Engineer: The target is a SnoaL-like domain-containing protein, and the binder is a nanobody.

Target sequence: MTNQGNTMNLKKLFIATLSVFVLSTSLYAETLQEKNKKLVVDFYELAFNKHKPTEAAKKYIGNKYIQHNPHVPNGAEAFYNYFEGHFKKNPESHVIIKRALADGDLVALHLHSKENKADLGRAIVDIFRVENGKIVEHFDVVQEVPAKTANGNTMFEGDKEN

Starting nanobody: QVQLVESGGGLVQPGGSLRLSCAASRSISSIDTMGWYRQAPGKERESVASHYSGGPPYYADSVKGRFTISRDNAKNTVYLQMNSLKPEDTAVYYCTTYDVIRNFTSWGQGTQVTVSS

Structure prediction before any mutation:
Amino acid sequence: MTNQGNTMNLKKLFIATLSVFVLSTSLYAETLQEKNKKLVVDFYELAFNKHKPTEAAKKYIGNKYIQHNPHVPNGAEAFYNYFEGHFKKNPESHVIIKRALADGDLVALHLHSKENKADLGRAIVDIFRVENGKIVEHFDVVQEVPAKTANGNTMFEGDKEN
Amino acid sequence: QVQLVESGGGLVQPGGSLRLSCAASRSISSIDTMGWYRQAPGKERESVASHYSGGPPYYADSVKGRFTISRDNAKNTVYLQMNSLKPEDTAVYYCTTYDVIRNFTSWGQGTQVTVSS
């Protein structure tokens, strides 16, 4: 066996090992965004569909919760105290997650929220920032669902869902 | 949608007190945010006090210790007790409610408070 044969095999092994390492780090980055998306979806389901906002806050919200709704204080306490009261008064309140998107440390949810079966509801976009596996920041916009639309479409169903 | 009507404004000397009232057209929920804003002539509107039912009241630094927000849900009424009034407190005072579910703020028409000797 010559030194050239061993050198060629070691170079091929080194190149293959480096390629696997680069692919593995790219896959870990993608799985982090998917992990964050699942975390936010699980938080939202527990809080808004199972009506356990205090439990959801303890499990998924971090040591800070920076609020960008101009009418709501910072902190998880403002969130869960409001919704504990709200769901007792509105036991049929629920949300349908139409879309969940992740980019970097942000997760956006497109939601149809209803207080009961007769409620046409609201279209909501909630945006959460995730830091170290915890929700730490929140943004939202809300629009009432009209009975009629100028275009004949709902605010939620895409063209491919006909 | 809720209609809000403020009352209790007027002319008062420095160091005096006033109690503002805000009557709501529907039952105010213990979970809704209630608030007071003011606007002096030529100034931008500013938050004075608010009560988010899930936590302690908020007060602007300029009024902390002098003003107290409260509510009586049985009377559908929100109050602002204003003590140790100063000329700088002269403004139109507006009552507000915020509906968290609909992301909508209702405003009253305002009541004038004038603090002068």

What does the site look like?

Analyst: With each chain numbered sequentially, not by an antibody scheme, the target presents Ala78, Asn81, Tyr82, Phe83, His86 and Lys89 on helices; Arg122, Val142 and Glu144 on strands; and Asn69, His71, Val72, Pro73 and Glu115 on loops. Every structure and effect on binding here is computed rather than measured.

Engineer: The starting nanobody is our working design. What comes of valine in place of Tyr52 in CDR2, with threonine in place of Ile101 in CDR3?

Analyst: The pair is predicted to destabilize the complex. Tyr52 lies against the target's Val72, Pro73, Ala78 and Tyr82 and hydrogen-bonds to the Ala78 backbone, while Ile101 meets the target's His86, Glu115 and Arg122. Smaller side chains may cover these patches poorly, but the variant has no reliable placement to confirm that.

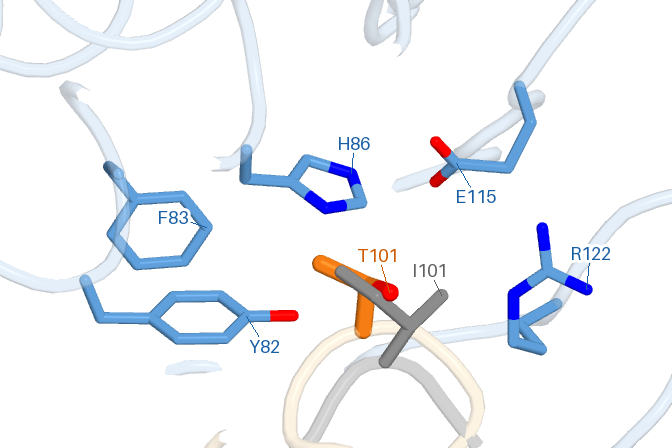
Threonine in place of Ile101 near target His86, Glu115 and Arg122, with the old side chain gray, the new one orange and target residues blue. Here and below, any dashes link polar atoms that lie close in one sampled model; only those that persist from model to model count as bonds in the text.

Engineer: What about tryptophan in place of Ser29, in CDR1?

Analyst: That is a predicted loss. Ser29 only grazes the target's Lys89. The model cannot place the variant with confidence, so the contacts leave the loss unexplained.

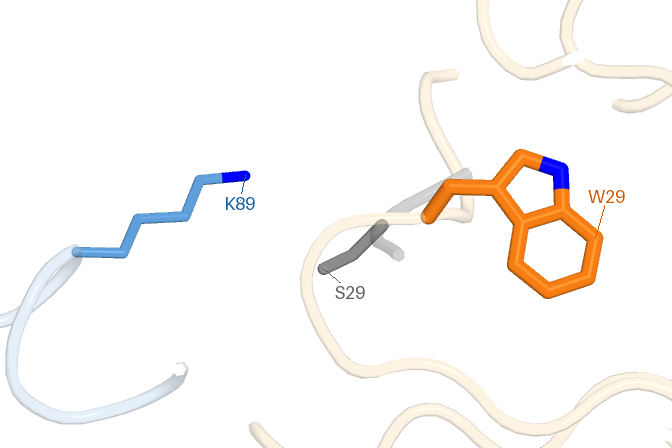
Tryptophan in place of Ser29, overlaid on the earlier design's pose, near target Lys89.

Engineer: And leucine in place of Val100 with tyrosine in place of Ile101, both in CDR3?

Analyst: Together they are predicted to be deleterious. Val100 rests against target Tyr82, and Ile101 against target His86, Glu115 and Arg122. Larger replacements could crowd this stretch, though their contacts are uncertain and neither can be blamed alone.

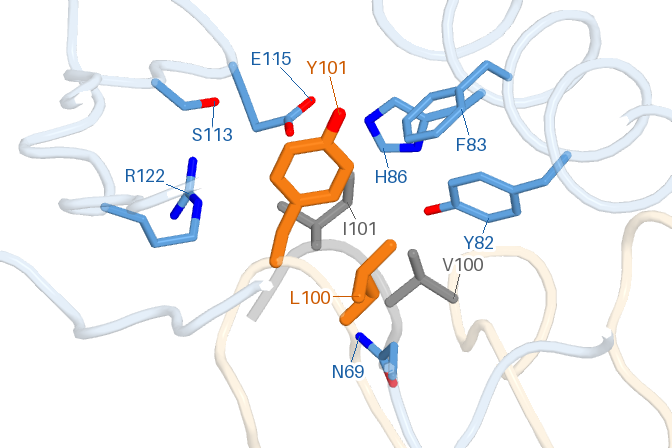
Leucine in place of Val100 and tyrosine in place of Ile101, near target Tyr82, His86, Glu115 and Arg122.

Engineer: How does phenylalanine in place of Ile31 in CDR1 fare, alongside histidine in place of Arg102 in CDR3?

Analyst: This round is predicted to destabilize the complex. Ile31 lightly brushes target Tyr82, Gly85 and His86. Arg102 forms a salt bridge with target Glu144 while lying against the similarly charged target Arg122. Histidine is shorter and mostly uncharged, but without a dependable pose the cause stays open.

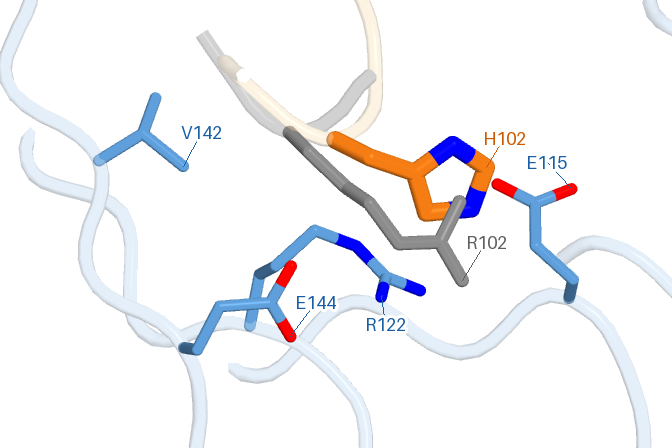
Histidine in place of Arg102, near target Arg122 and Glu144.

Engineer: What about threonine in place of Ile101 with serine in place of Asn103, also in CDR3?

Analyst: The result is a predicted loss. Asn103 sits against target Val142, and the variant's binding position is unclear. Threonine may be too small and polar to replace Ile101 against target His86 and its neighbours, although it is never tried alone.

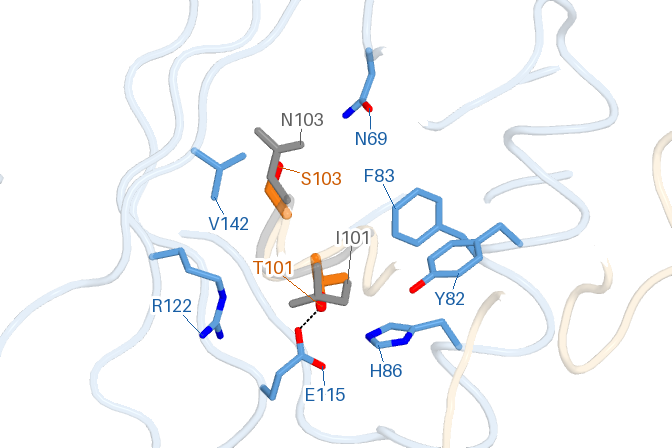
Threonine in place of Ile101 and serine in place of Asn103, near target His86, Arg122 and Val142.

Engineer: And valine in place of Tyr52 with leucine in place of Arg102?

Analyst: They are predicted to be deleterious. The binder gives up both the ring beside target Pro73 and the charge that pairs with target Glu144. No trustworthy arrangement emerges to show which matters more.

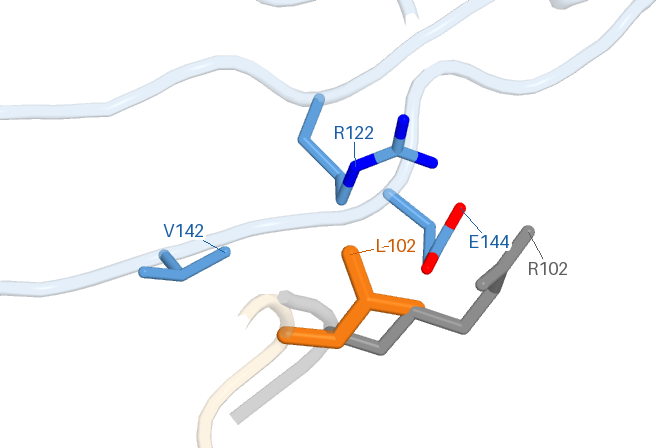
Leucine in place of Arg102, overlaid on the earlier design's pose, near target Arg122, Val142 and Glu144.

Engineer: What happens with phenylalanine in place of Tyr52 and, in CDR3, asparagine in place of Tyr98?

Analyst: It is a predicted loss, so the working design is still the starting nanobody. Tyr98 hydrogen-bonds to target Asn69 and leans on target His71. Asparagine may lack the reach and surface to stand in for it, and phenylalanine lacks the hydroxyl of Tyr52, but the new contacts are unresolved.

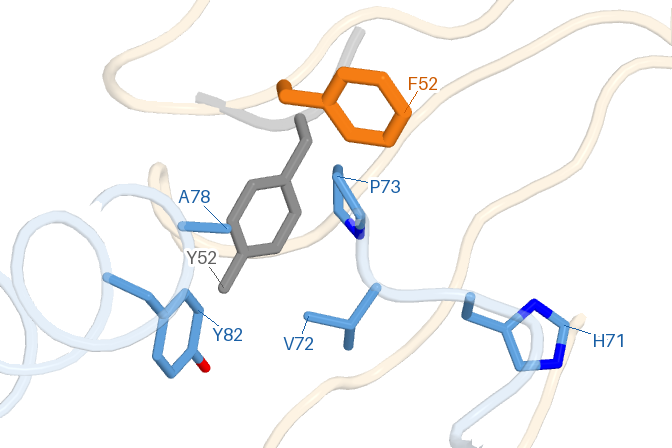
Phenylalanine in place of Tyr52, overlaid on the earlier design's pose, near target Val72, Pro73, Ala78 and Tyr82.

Engineer: How about isoleucine in place of Val100 with serine in place of Asn103?

Analyst: This pair is predicted to stabilize the complex, and both mutations enter the working design. Ile100 keeps the contact with target Tyr82 and Ser103 the one with target Val142, although binder Thr105 loses its hydrogen bond to target His71. Isoleucine retains valine's branching and adds a carbon, which may fit the ring better, but the serine could also contribute.

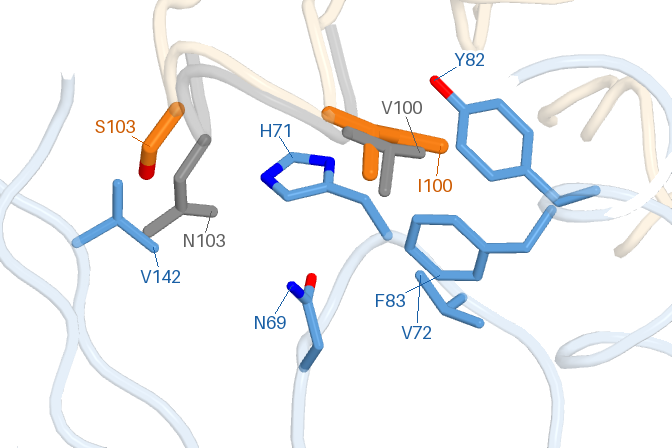
Isoleucine in place of Val100 and serine in place of Asn103, near target Tyr82 and Val142.

Engineer: In CDR2, what about phenylalanine in place of Tyr52 with lysine in place of Ser53?

Analyst: That is a predicted gain, and both are kept. Phe52 still covers target Val72, Pro73, Ala78 and Tyr82 without the hydrogen bond, suggesting that the ring is what this largely nonpolar patch needs. Ser53 only skims target Tyr82, whereas Lys53 comes near target Lys89, a meeting of positive charges that does not explain the gain. Binder Asp32 also takes over from Ile31 against target Tyr82.

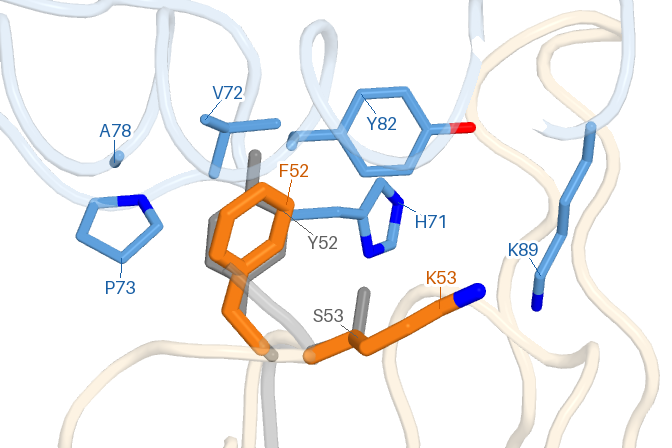
Phenylalanine in place of Tyr52 and lysine in place of Ser53, near target Pro73, Ala78, Tyr82 and Lys89.

Engineer: And serine in place of Gly55 in CDR2, with glutamate in place of Thr105 in CDR3?

Analyst: The round is predicted to be beneficial, and both carry forward. Gly55 has no consistent contact, while Ser55 just reaches target Pro73 and Ala78. Glu105 settles against target His71, which Thr105 only brushes. The longer side chains may add enough contact to offset the loss of the hydrogen bond from binder Tyr98 to target Asn69.

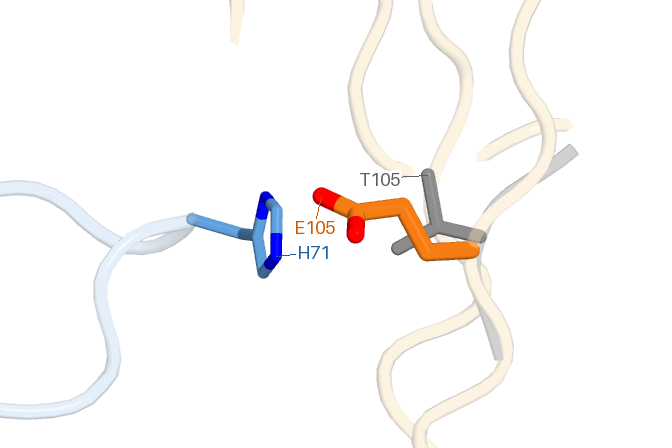
Glutamate in place of Thr105, beside target His71.

Engineer: What comes of glutamate in place of Ile100 with alanine in place of Ser103?

Analyst: They are predicted to be neutral and are not adopted. Glu100 still lies against target Tyr82 and adds a hydrogen bond to target Asn69, but it approaches the negative target Asp140, so the effects may cancel. Alanine, like serine, contacts target Val142.

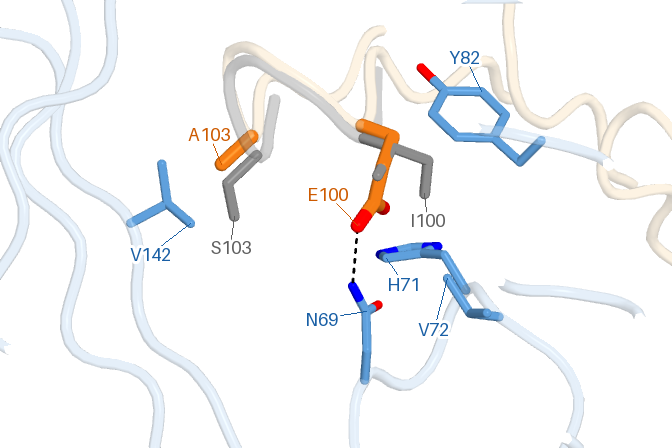
Glutamate in place of Ile100 and alanine in place of Ser103, near target Asn69, Tyr82 and Val142.

Engineer: And threonine in place of Ile100 with lysine in place of Arg102?

Analyst: The prediction is essentially unchanged, so the working design stands. Thr100 maintains the contact with target Tyr82. Lys102 lies along target Arg122 and Glu144 without arginine's salt bridge, while binder Tyr98 regains its hydrogen bond to target Asn69, possibly an even trade.

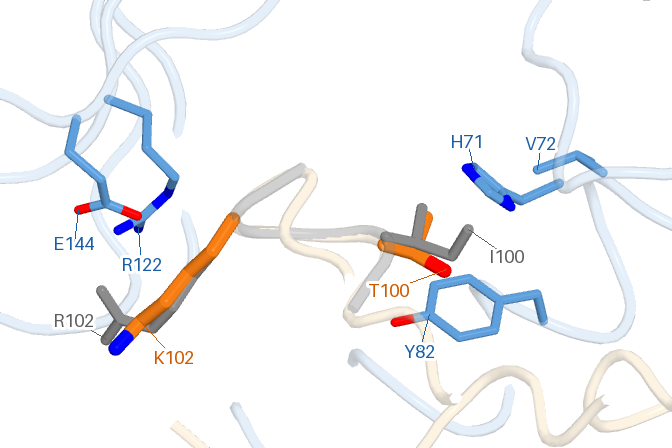
Threonine in place of Ile100 and lysine in place of Arg102, near target Tyr82, Arg122 and Glu144.

Engineer: What about tryptophan in place of Tyr98 with valine in place of Ile101?

Analyst: This combination is predicted to destabilize the complex and is dropped. Trp98 stays against target His71, which binder Ile100 now also meets. Val101 keeps target His86 and Glu115, adds Tyr82, and trades packing against Arg122 for a hydrogen bond from its own backbone. However, binder Lys53 loses contact with target Tyr82, and binder Arg102 loses its packing and salt bridge with target Glu144. The cost may lie in these wider shifts.

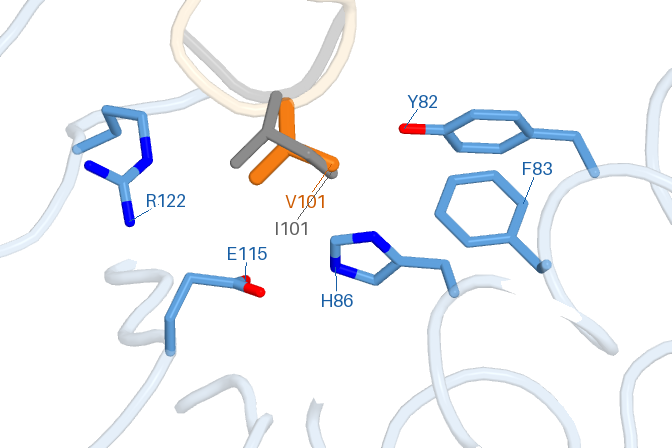
Valine in place of Ile101, near target Tyr82, His86, Glu115 and Arg122.

Engineer: How does glutamine in place of Arg102 do alone?

Analyst: It is predicted to be neutral, and arginine stays. Glutamine gives up the salt bridge to target Glu144 but replaces the like-charge encounter with target Arg122 by a hydrogen bond. A positive charge therefore seems dispensable here.

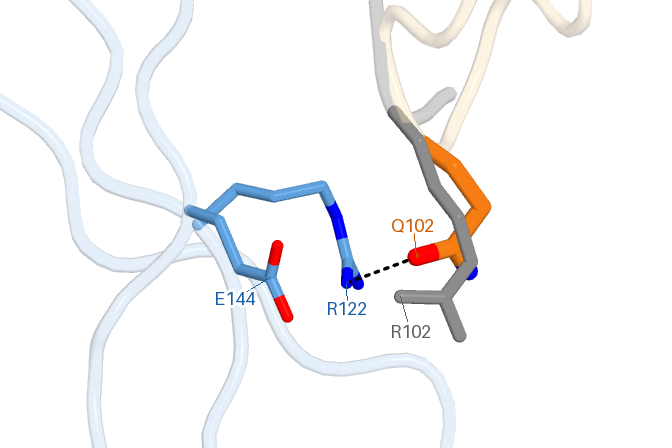
Glutamine in place of Arg102, near target Arg122 and Glu144.

Engineer: And serine in place of Asp32, in CDR1?

Analyst: That brings a predicted gain and joins the working design. Asp32 both touches and hydrogen-bonds to target Tyr82. Serine keeps only the packing, and binder Ile101 now reaches target Phe83. A small, uncharged residue may be cheaper to shield from water beside the aromatic ring.

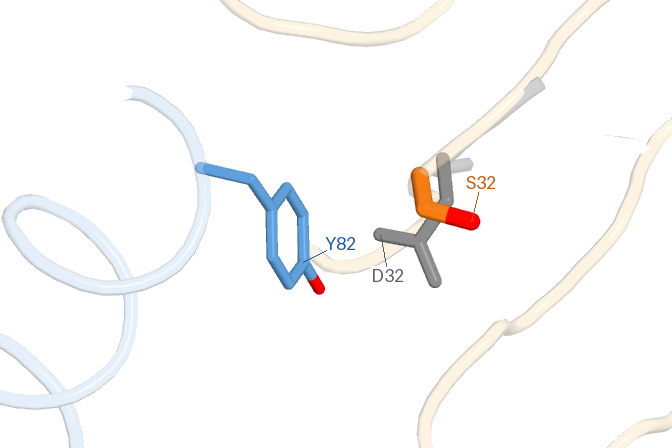
Serine in place of Asp32, beside target Tyr82.

Engineer: What about glutamate in place of Arg102?

Analyst: It is predicted to be deleterious and is not kept. In the working design, Arg102 lies along target Arg122 and Glu144, by now without a salt bridge. Glutamate forms one with Arg122 but loses that packing, and binder Ile101 shifts its contact from target Phe83 to Arg122. That shift, or the negative charge of nearby target Glu144, may outweigh the new pairing.

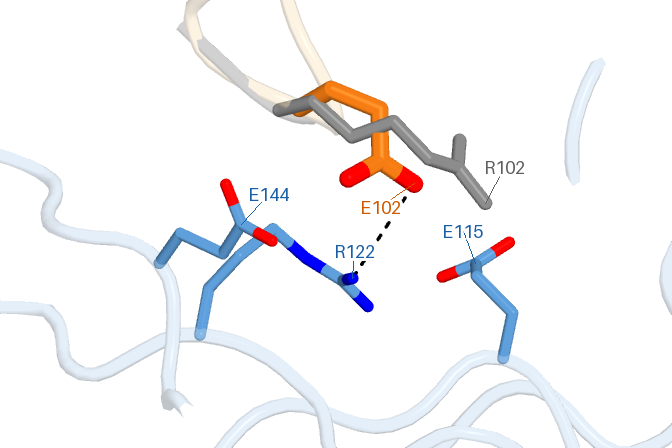
Glutamate in place of Arg102, near target Glu115, Arg122 and Glu144.

Engineer: Which design is best overall?

Analyst: The one carrying Ser32, Phe52, Lys53, Ser55, Ile100, Ser103 and Glu105, which shows a large predicted gain over the start and a confidently modelled interface.

Final sequence: QVQLVESGGGLVQPGGSLRLSCAASRSISSISTMGWYRQAPGKERESVASHFKGSPPYYADSVKGRFTISRDNAKNTVYLQMNSLKPEDTAVYYCTTYDIIRSFESWGQGTQVTVSS

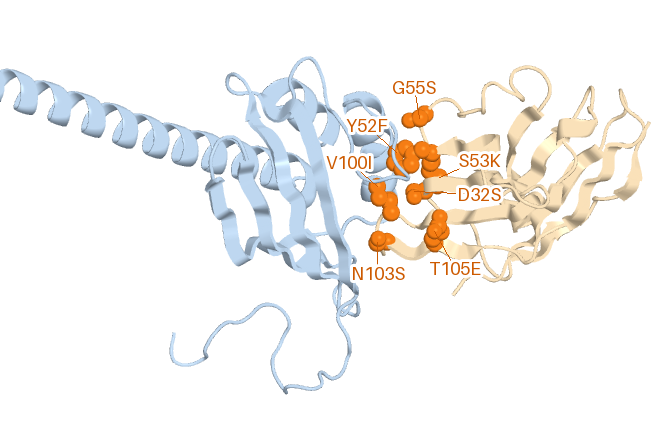
The whole final complex, with the target pale blue, the binder pale orange and side chains that differ from the start as orange spheres.

Engineer: So what does this target want from a binder?

Analyst: The predictions favor surrounding target Tyr82 with binder residues 32, 52, 53 and 100. Small, uncharged serine at 32 is the only gain isolated to one mutation. At 52 they favor an aromatic ring, which also covers target Val72, Pro73 and Ala78. Isoleucine suits 100, though threonine and glutamate are tolerated in paired mutations.

They also favor isoleucine at 101 against target Phe83, His86 and Glu115, a small side chain at 103 against target Val142, and Tyr98 and Glu105 beside target His71. Hydrogen bonds link binder Thr33 to the backbone of that histidine, Tyr98 to target Asn69, and the Gly54 backbone to target Asn81. Position 102 accepts arginine, glutamine or, in a pair, lysine.

The predictions disfavor tryptophan at 29 and glutamate at 102, despite the latter's salt bridge. Valine at 52 and every replacement tried at 98 or 101 also accompany predicted losses, though always alongside a second mutation.